The target is a YopX protein domain-containing protein from Bacillota.

Target sequence: MFRFIINATGKFHSGSLIYYKEEDSFDFVPSRNADISLLVGYIHIGIDSETMTAQQVWGLYPCEGWVEKTLDIPSFIEGELIVEGDIQPGMTYRLDGSEKWTAKFNSQTGWVCIGESEIIKSDTIIKFAENTIAVINDSKLKSLWLKPELE

Starting minibinder sequence: GLMAYLNANPKVSSVPWAIIDVLFGGGENVLDELKDKVREIIDDEDEQEKVFAIMDAIKDQDDEAVVEAFKEIENDLKLLKKIMKVARLFREEN

Predicted complex (target, then binder):
Amino acid sequence: MFRFIINATGKFHSGSLIYYKEEDSFDFVPSRNADISLLVGYIHIGIDSETMTAQQVWGLYPCEGWVEKTLDIPSFIEGELIVEGDIQPGMTYRLDGSEKWTAKFNSQTGWVCIGESEIIKSDTIIKFAENTIAVINDSKLKSLWLKPELE
Amino acid sequence: GLMAYLNANPKVSSVPWAIIDVLFGGGENVLDELKDKVREIIDDEDEQEKVFAIMDAIKDQDDEAVVEAFKEIENDLKLLKKIMKVARLFREEN
């Protein structure tokens, strides 16, 4: 339903990805304008309807269910993550099937992987915002990799 | 509207979605079964009733009632975390 297209610009949205432990929530500071929300599991990707690009992730995402795992951070390119689909401004959409995704956490490095953690050669890995990486295969989102500052 | 409310409150708006996933992913008794899980995890009766109001409103597909019920708890992060735990455990068991 949704297609994810990479534009390898060499640039990403700078800022701070933060996880507030008392709130169990991600936030991105400063946040960029995002009038579309795409729910991936229970975390939100903010999308700007003028560009159809992902801006940041945020939202309540409890860490209690995260599973400790040694994670190898993938090599990545920097750029824009473009979202295609039947999408209207001001709407919230969901990535079908992502409600079943789990989060894995490497407490030694601070990286969280939401979704499939195994990386294969045909995957494209893009950093579109500070400490925020998407893994794409065949225009489908496989996982989000996040390294928040813990507060 | 509900969608406008959820988009303006992304920090906590995933909570109604977690409830929706359980209620519309389960069988005909899912509402009663989820209420039983709520009673198991959330021991305060006033908190239980607030969560039940959201669950009932979602099952009835009454968007205005969902927004009104959620506004009562949107700043109660401890309760919101308990709701997410209820939904996660329920999903893992079913």

All structures here, and all judgments of whether binding rises, falls or holds, are computed rather than measured.

## Mutant 1

Three binder residues change: serine 13 to valine, tryptophan 17 to tyrosine and arginine 88 to leucine. Ser13 hydrogen-bonds to target His44, Trp17 rests on target Leu39 and Arg94, and Arg88 forms a salt bridge with target Glu64 and touches Gly65.

The combination is expected to improve binding and becomes the parent sequence. Val13 only grazes the target, Tyr17 keeps the tryptophan's partners, and Leu88 settles against target Tyr42, Tyr61 and Pro62. Covering these rings with a nonpolar side chain may outweigh the lost polar contacts, although no mutation is isolated.

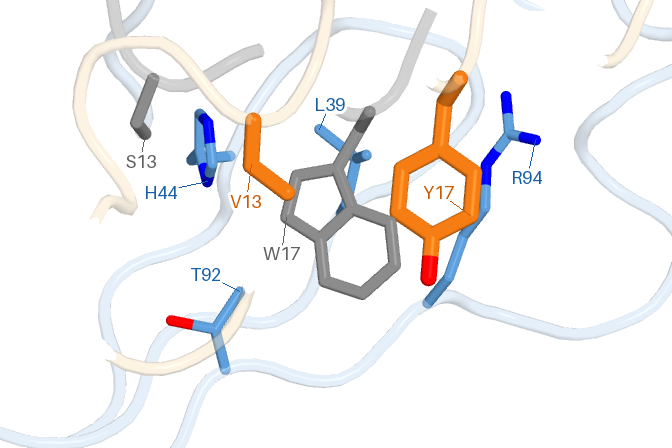
Tryptophan 17 to tyrosine and serine 13 to valine near target Leu39, His44, Thr92 and Arg94, with old side chains gray, new ones orange and target residues blue. Here and below, any dashes link polar atoms that lie close in one sampled model; the text goes by what most predictions agree on, which may be fewer bonds.

## Mutant 2

The mutations are aspartate 21 to valine, lysine 85 to alanine and glutamate 92 to arginine. Asp21 hydrogen-bonds to target Tyr42 and pairs with Arg94, Lys85 bridges target Asp24 and Glu64, and Glu92 brushes target Gly65 and Val67.

The computed verdict is sharply reduced binding. No reliable complex emerges, plausibly because valine and alanine cannot replace the salt bridges on either binding helix.

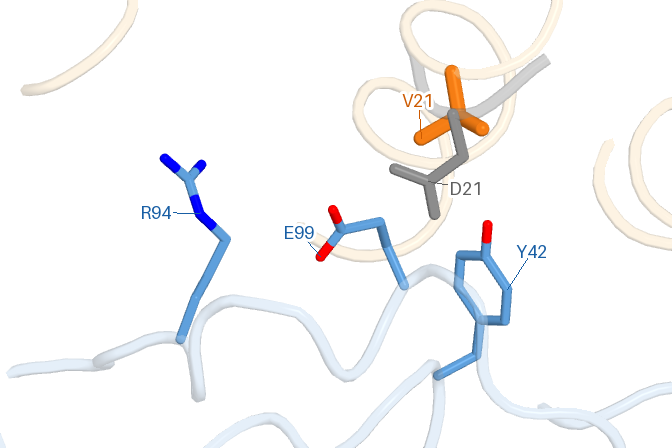
Aspartate 21 to valine, with target Tyr42, Arg94 and Glu99.

## Mutant 3

Alanine 18 to phenylalanine accompanies leucine 88 to arginine. Both original residues touch target Tyr42, and Leu88 also reaches target Tyr61 and Pro62.

In the prediction, this mutant seems to bind far less strongly than the parent sequence, and its placement is uncertain. The starting design accommodates Arg88, so crowding of target Tyr42 by the bulky Phe18 is the likelier problem.

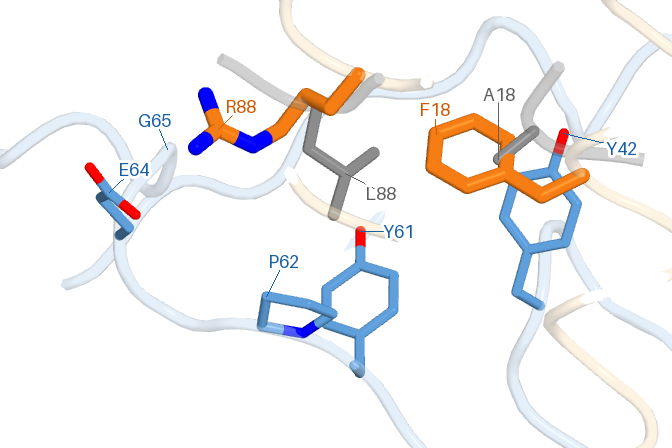
Leucine 88 to arginine and alanine 18 to phenylalanine, with target Tyr42, Tyr61, Pro62 and Glu64.

## Mutant 4

This mutant changes tyrosine 17 to tryptophan and aspartate 21 to asparagine. Both parent residues contact target Arg94, Tyr17 through packing and Asp21 through its charge.

The pair is best read as a large downgrade to predicted binding, with no dependable binding mode. Since Trp17 fits in the starting design, suspicion falls on Asn21, which resembles aspartate in shape but cannot form the salt bridge.

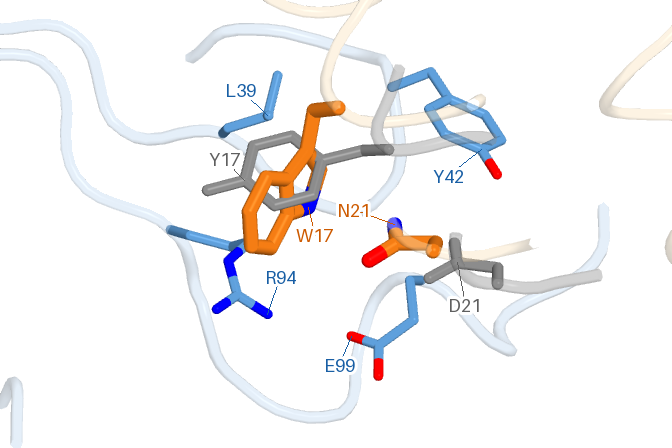
Tyrosine 17 to tryptophan and aspartate 21 to asparagine, with target Leu39, Tyr42 and Arg94.

## Mutant 5

In helix 6, methionine 84 to phenylalanine joins leucine 88 to isoleucine. Met84 lies against target Tyr42, Leu60 and Pro62, next to the patch Leu88 covers.

These mutations are expected to weaken binding. Phe84 keeps the same partners, but Ile88 retains only Tyr42, and binder Arg91 loses target Lys100 and Trp101. A rigid ring and a β-branched side chain may fit this surface less readily.

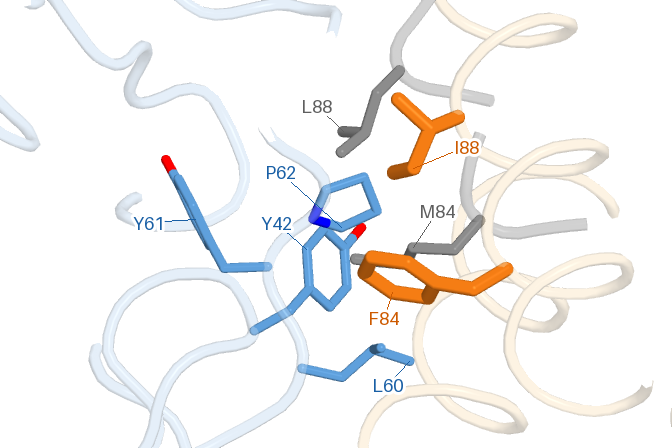
Methionine 84 to phenylalanine and leucine 88 to isoleucine, with target Tyr42, Leu60, Tyr61 and Pro62.

## Mutant 6

The mutations are serine 14 to asparagine, aspartate 21 to phenylalanine and lysine 81 to arginine. Ser14 and Asp21 contact target Tyr42, while Lys81 touches target Glu23 and Leu60 and hydrogen-bonds to the Glu22 backbone.

The modelled verdict is much weaker binding, without a trustworthy pose. Phe21 again removes the charge facing target Arg94, though the other two enlargements may contribute.

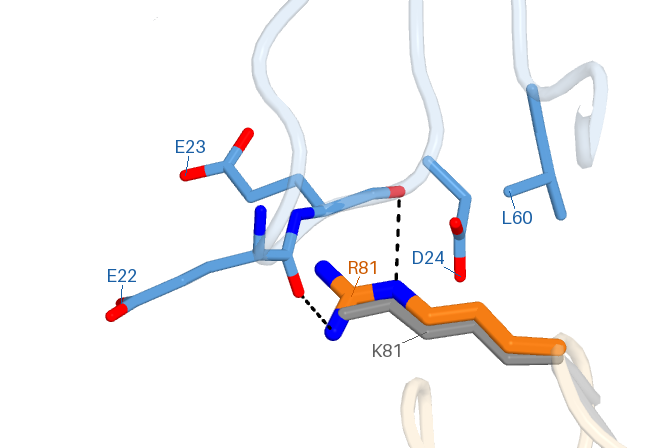
Lysine 81 to arginine, with target Glu22, Glu23, Asp24 and Leu60.

## Mutant 7

Asparagine 7 to aspartate is combined with alanine 18 to serine and lysine 85 to glutamine. The original residues meet target Met91, Tyr42 and the Asp24–Glu64 pair, respectively.

Predicted binding appears far weaker than the parent's, and the binder finds no convincing position. Neutral glutamine cannot balance two carboxylates, and the other mutations add polarity at packing contacts; any could be responsible.

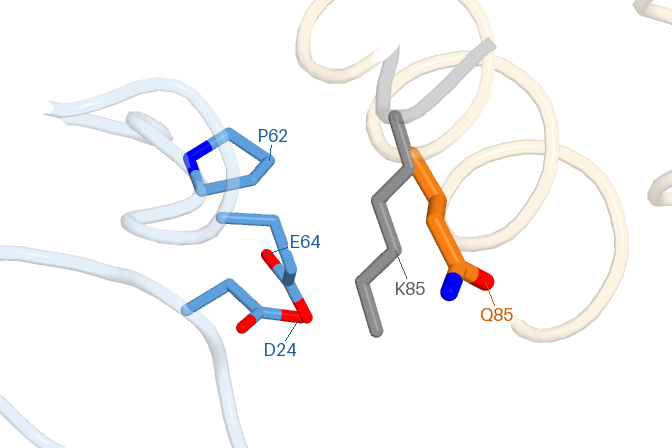
Lysine 85 to glutamine, laid onto the parent's pose, with target Asp24, Pro62 and Glu64.

## Mutant 8

Asparagine 7 to aspartate and aspartate 21 to phenylalanine recur, now with arginine 91 to lysine. Asn7 touches target Met91 and Asp21 pairs with target Arg94. Arg91 hydrogen-bonds to target Tyr42 and the backbone of Glu99, Lys100 and Trp101.

This set amounts to a severe downgrade in modelled binding. With no credible complex to inspect, the cause remains uncertain, but losing Asp21 fits the earlier pattern.

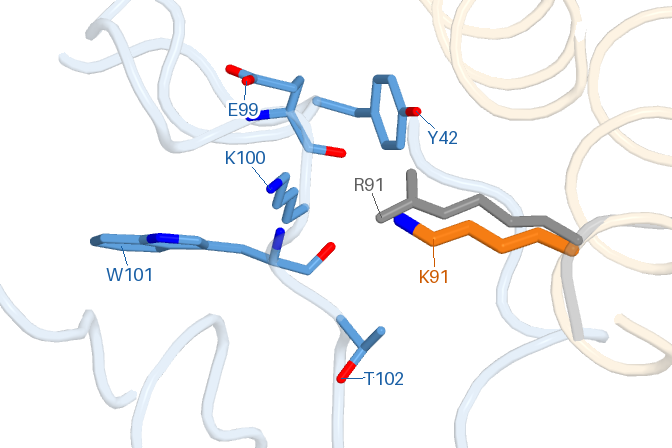
Arginine 91 to lysine, laid onto the parent's pose, with target Tyr42, Glu99, Lys100 and Trp101.

## Mutant 9

Tyrosine 17 to histidine is paired with leucine 89 to tyrosine. Tyr17 covers target Leu39 and Arg94, and Leu89 leans on target Glu64.

The pair is expected to weaken binding greatly. Both new residues keep these partners, and only binder Leu88's contact with target Tyr61 disappears, which hardly explains the drop. Histidine's smaller, more polar ring may cover Leu39 less well.

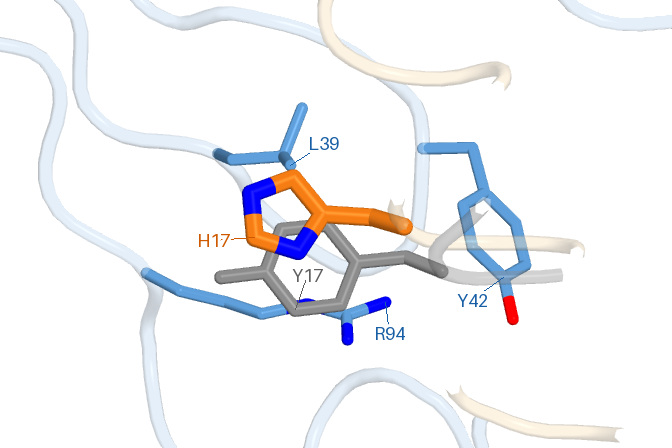
Tyrosine 17 to histidine, with target Leu39, Tyr42 and Arg94.

## Mutant 10

The mutations are tyrosine 17 to glutamate, alanine 69 to leucine and glutamate 74 to lysine. Of the original residues, only Tyr17 steadily touches the target, at Leu39 and Arg94.

The predicted verdict is a steep loss of binding, with no well-defined complex. Glutamate could in principle pair with target Arg94, but this site probably needs a broad ring over Leu39. The two other mutations may also matter.

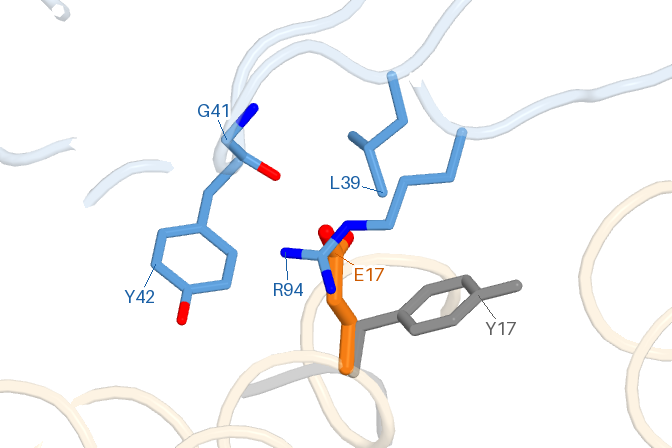
Tyrosine 17 to glutamate, laid onto the parent's pose, with target Leu39, Tyr42 and Arg94.

## Mutant 11

Arginine 91 to lysine returns alongside glutamate 92 to phenylalanine. Arg91 donates hydrogen bonds to target Tyr42 and the Glu99–Trp101 backbone, whereas Glu92 only skims target Gly65 and Val67.

This mutant seems, by computation, to bind more strongly, and it becomes the parent sequence. Lys91 rests on target Tyr42 and keeps the bond to Glu99, while Phe92 lies against target Gly65 and Thr102. The added packing may more than repay the lost hydrogen bonds, and Lys91 alone is unlikely to explain mutant 8.

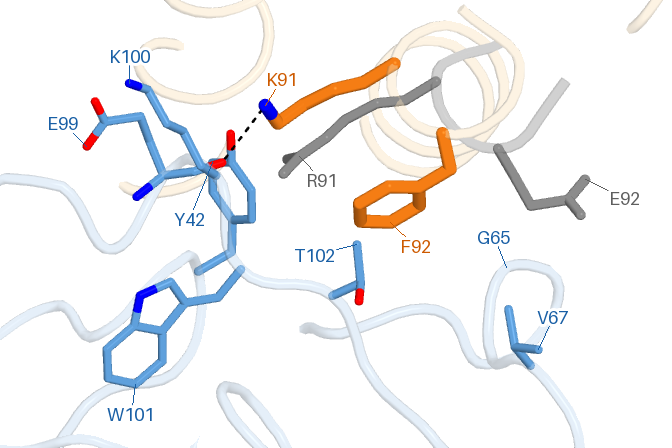
Arginine 91 to lysine and glutamate 92 to phenylalanine, with target Tyr42, Gly65, Glu99 and Thr102.

## Mutant 12

Alanine 69 to glycine, in helix 5, accompanies valine 86 to alanine, in helix 6. Neither position has a lasting target contact.

The pair counts as an upgrade to predicted binding and is carried forward. The new residues also stay clear of the target, and binder Lys81 loses a salt bridge with target Glu23, so the contacts do not explain the gain.

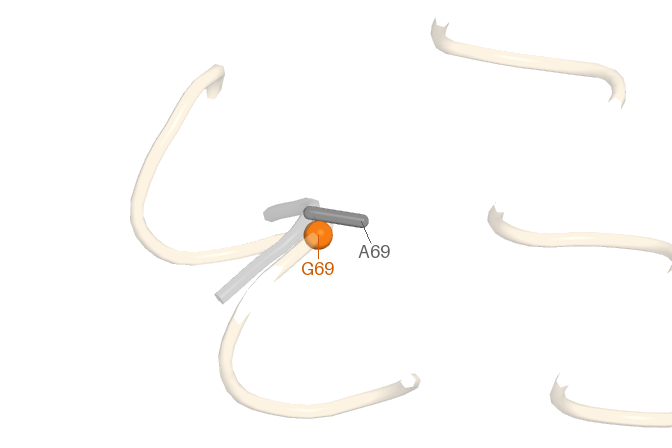
Alanine 69 to glycine, with no target residue close enough to draw.

## Mutant 13

The mutations are methionine 55 to valine, in helix 4, and valine 66 to alanine, in helix 5. Neither parent residue engages the target steadily.

Together they are expected to weaken binding substantially, although no contact changes. The smaller side chains may loosen the binder's own packing.

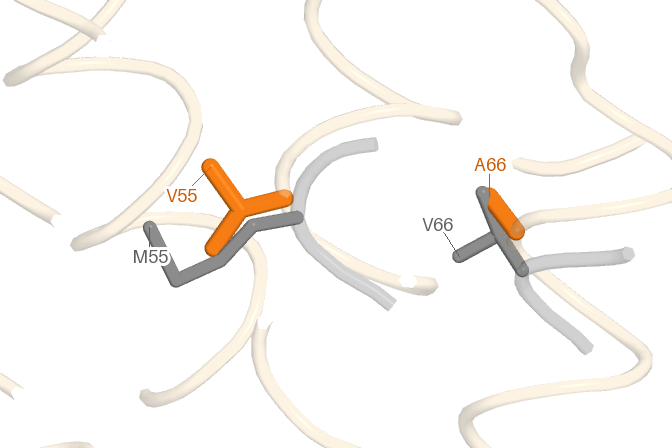
Methionine 55 to valine and valine 66 to alanine, with no target residue close enough to draw.

## Mutant 14

Alanine 8 to glycine, in helix 1, is combined with isoleucine 83 to alanine, in helix 6. Both original residues lack consistent target contacts.

The computed verdict is reduced binding. Binder Pro10, Met84 and Phe92 lose target Trp58, Pro62 and Thr102, respectively, while Leu88 gains Pro62 and Phe92 gains Gly65. This reshuffling suggests that the helices shift when their support is trimmed.

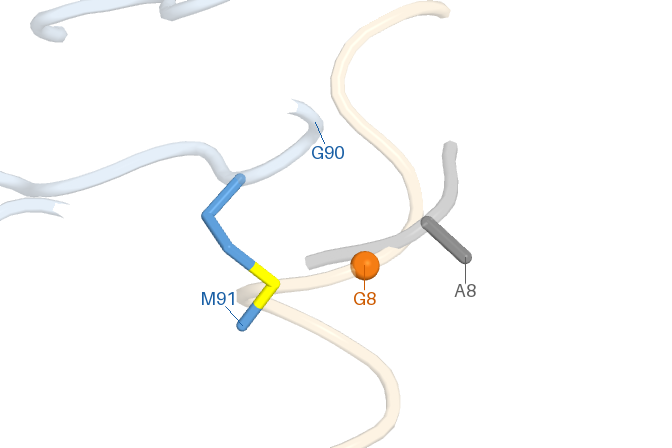
Alanine 8 to glycine, with target Gly90 and Met91.

## Mutant 15

Alanine 8 to glycine reappears with lysine 11 to threonine and lysine 78 to glutamate. Of the three parent residues, only Lys11 has a steady partner, target Trp58.

The mutant appears to bind less strongly than the parent sequence in the model. The shorter Thr11 scarcely reaches the tryptophan, and Glu78 brings a negative charge near target Glu23. Both are plausible costs, as is the flexibility of Gly8.

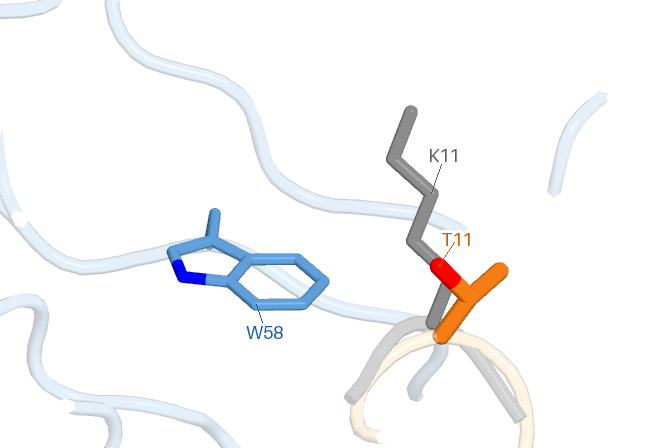
Lysine 11 to threonine, with target Trp58.

## What the target favors

The best design is mutant 12, which also carries the mutations of mutants 1 and 11. Its interface is confidently modelled, and its predicted binding is far stronger than that of the starting design.

Final sequence: GLMAYLNANPKVVSVPYAIIDVLFGGGENVLDELKDKVREIIDDEDEQEKVFAIMDAIKDQDDEAVVEGFKEIENDLKLLKKIMKAALLFKFEN

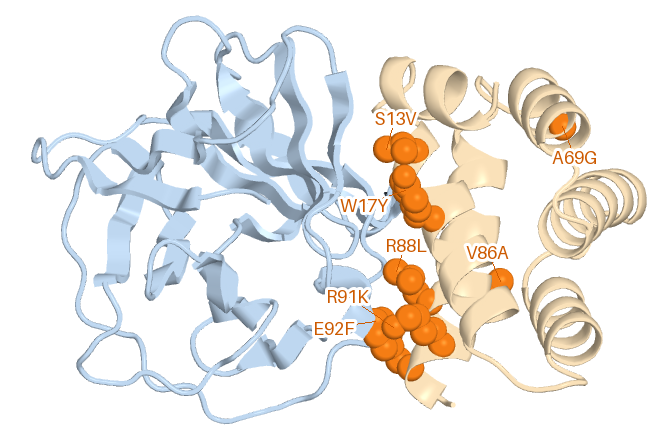
The final complex, with the target pale blue, the binder pale orange and side chains that differ from the start as orange spheres.

The predictions favor a binder that surrounds target Tyr42 with a small residue at position 18, methionine at 84, leucine at 88 and lysine at 91. They favor a large aromatic ring at 17, over target Leu39 and Arg94, and phenylalanine at 92, beside target Thr102. Binder Pro10 and Lys11 cover target Trp58.

Complementary charges flank this packing: binder Asp21 faces target Arg94, and binder Lys85 faces target Asp24 and Glu64. Every mutant lacking either loses its pose, although always with other mutations present.

The predictions argue against neutralizing these charges, adding bulk at 18, placing smaller polar residues at 17 or bringing acidic residues near target Glu23. Shrinking side chains away from the interface also calls for caution, since it helps predicted binding in one mutant and harms it in others.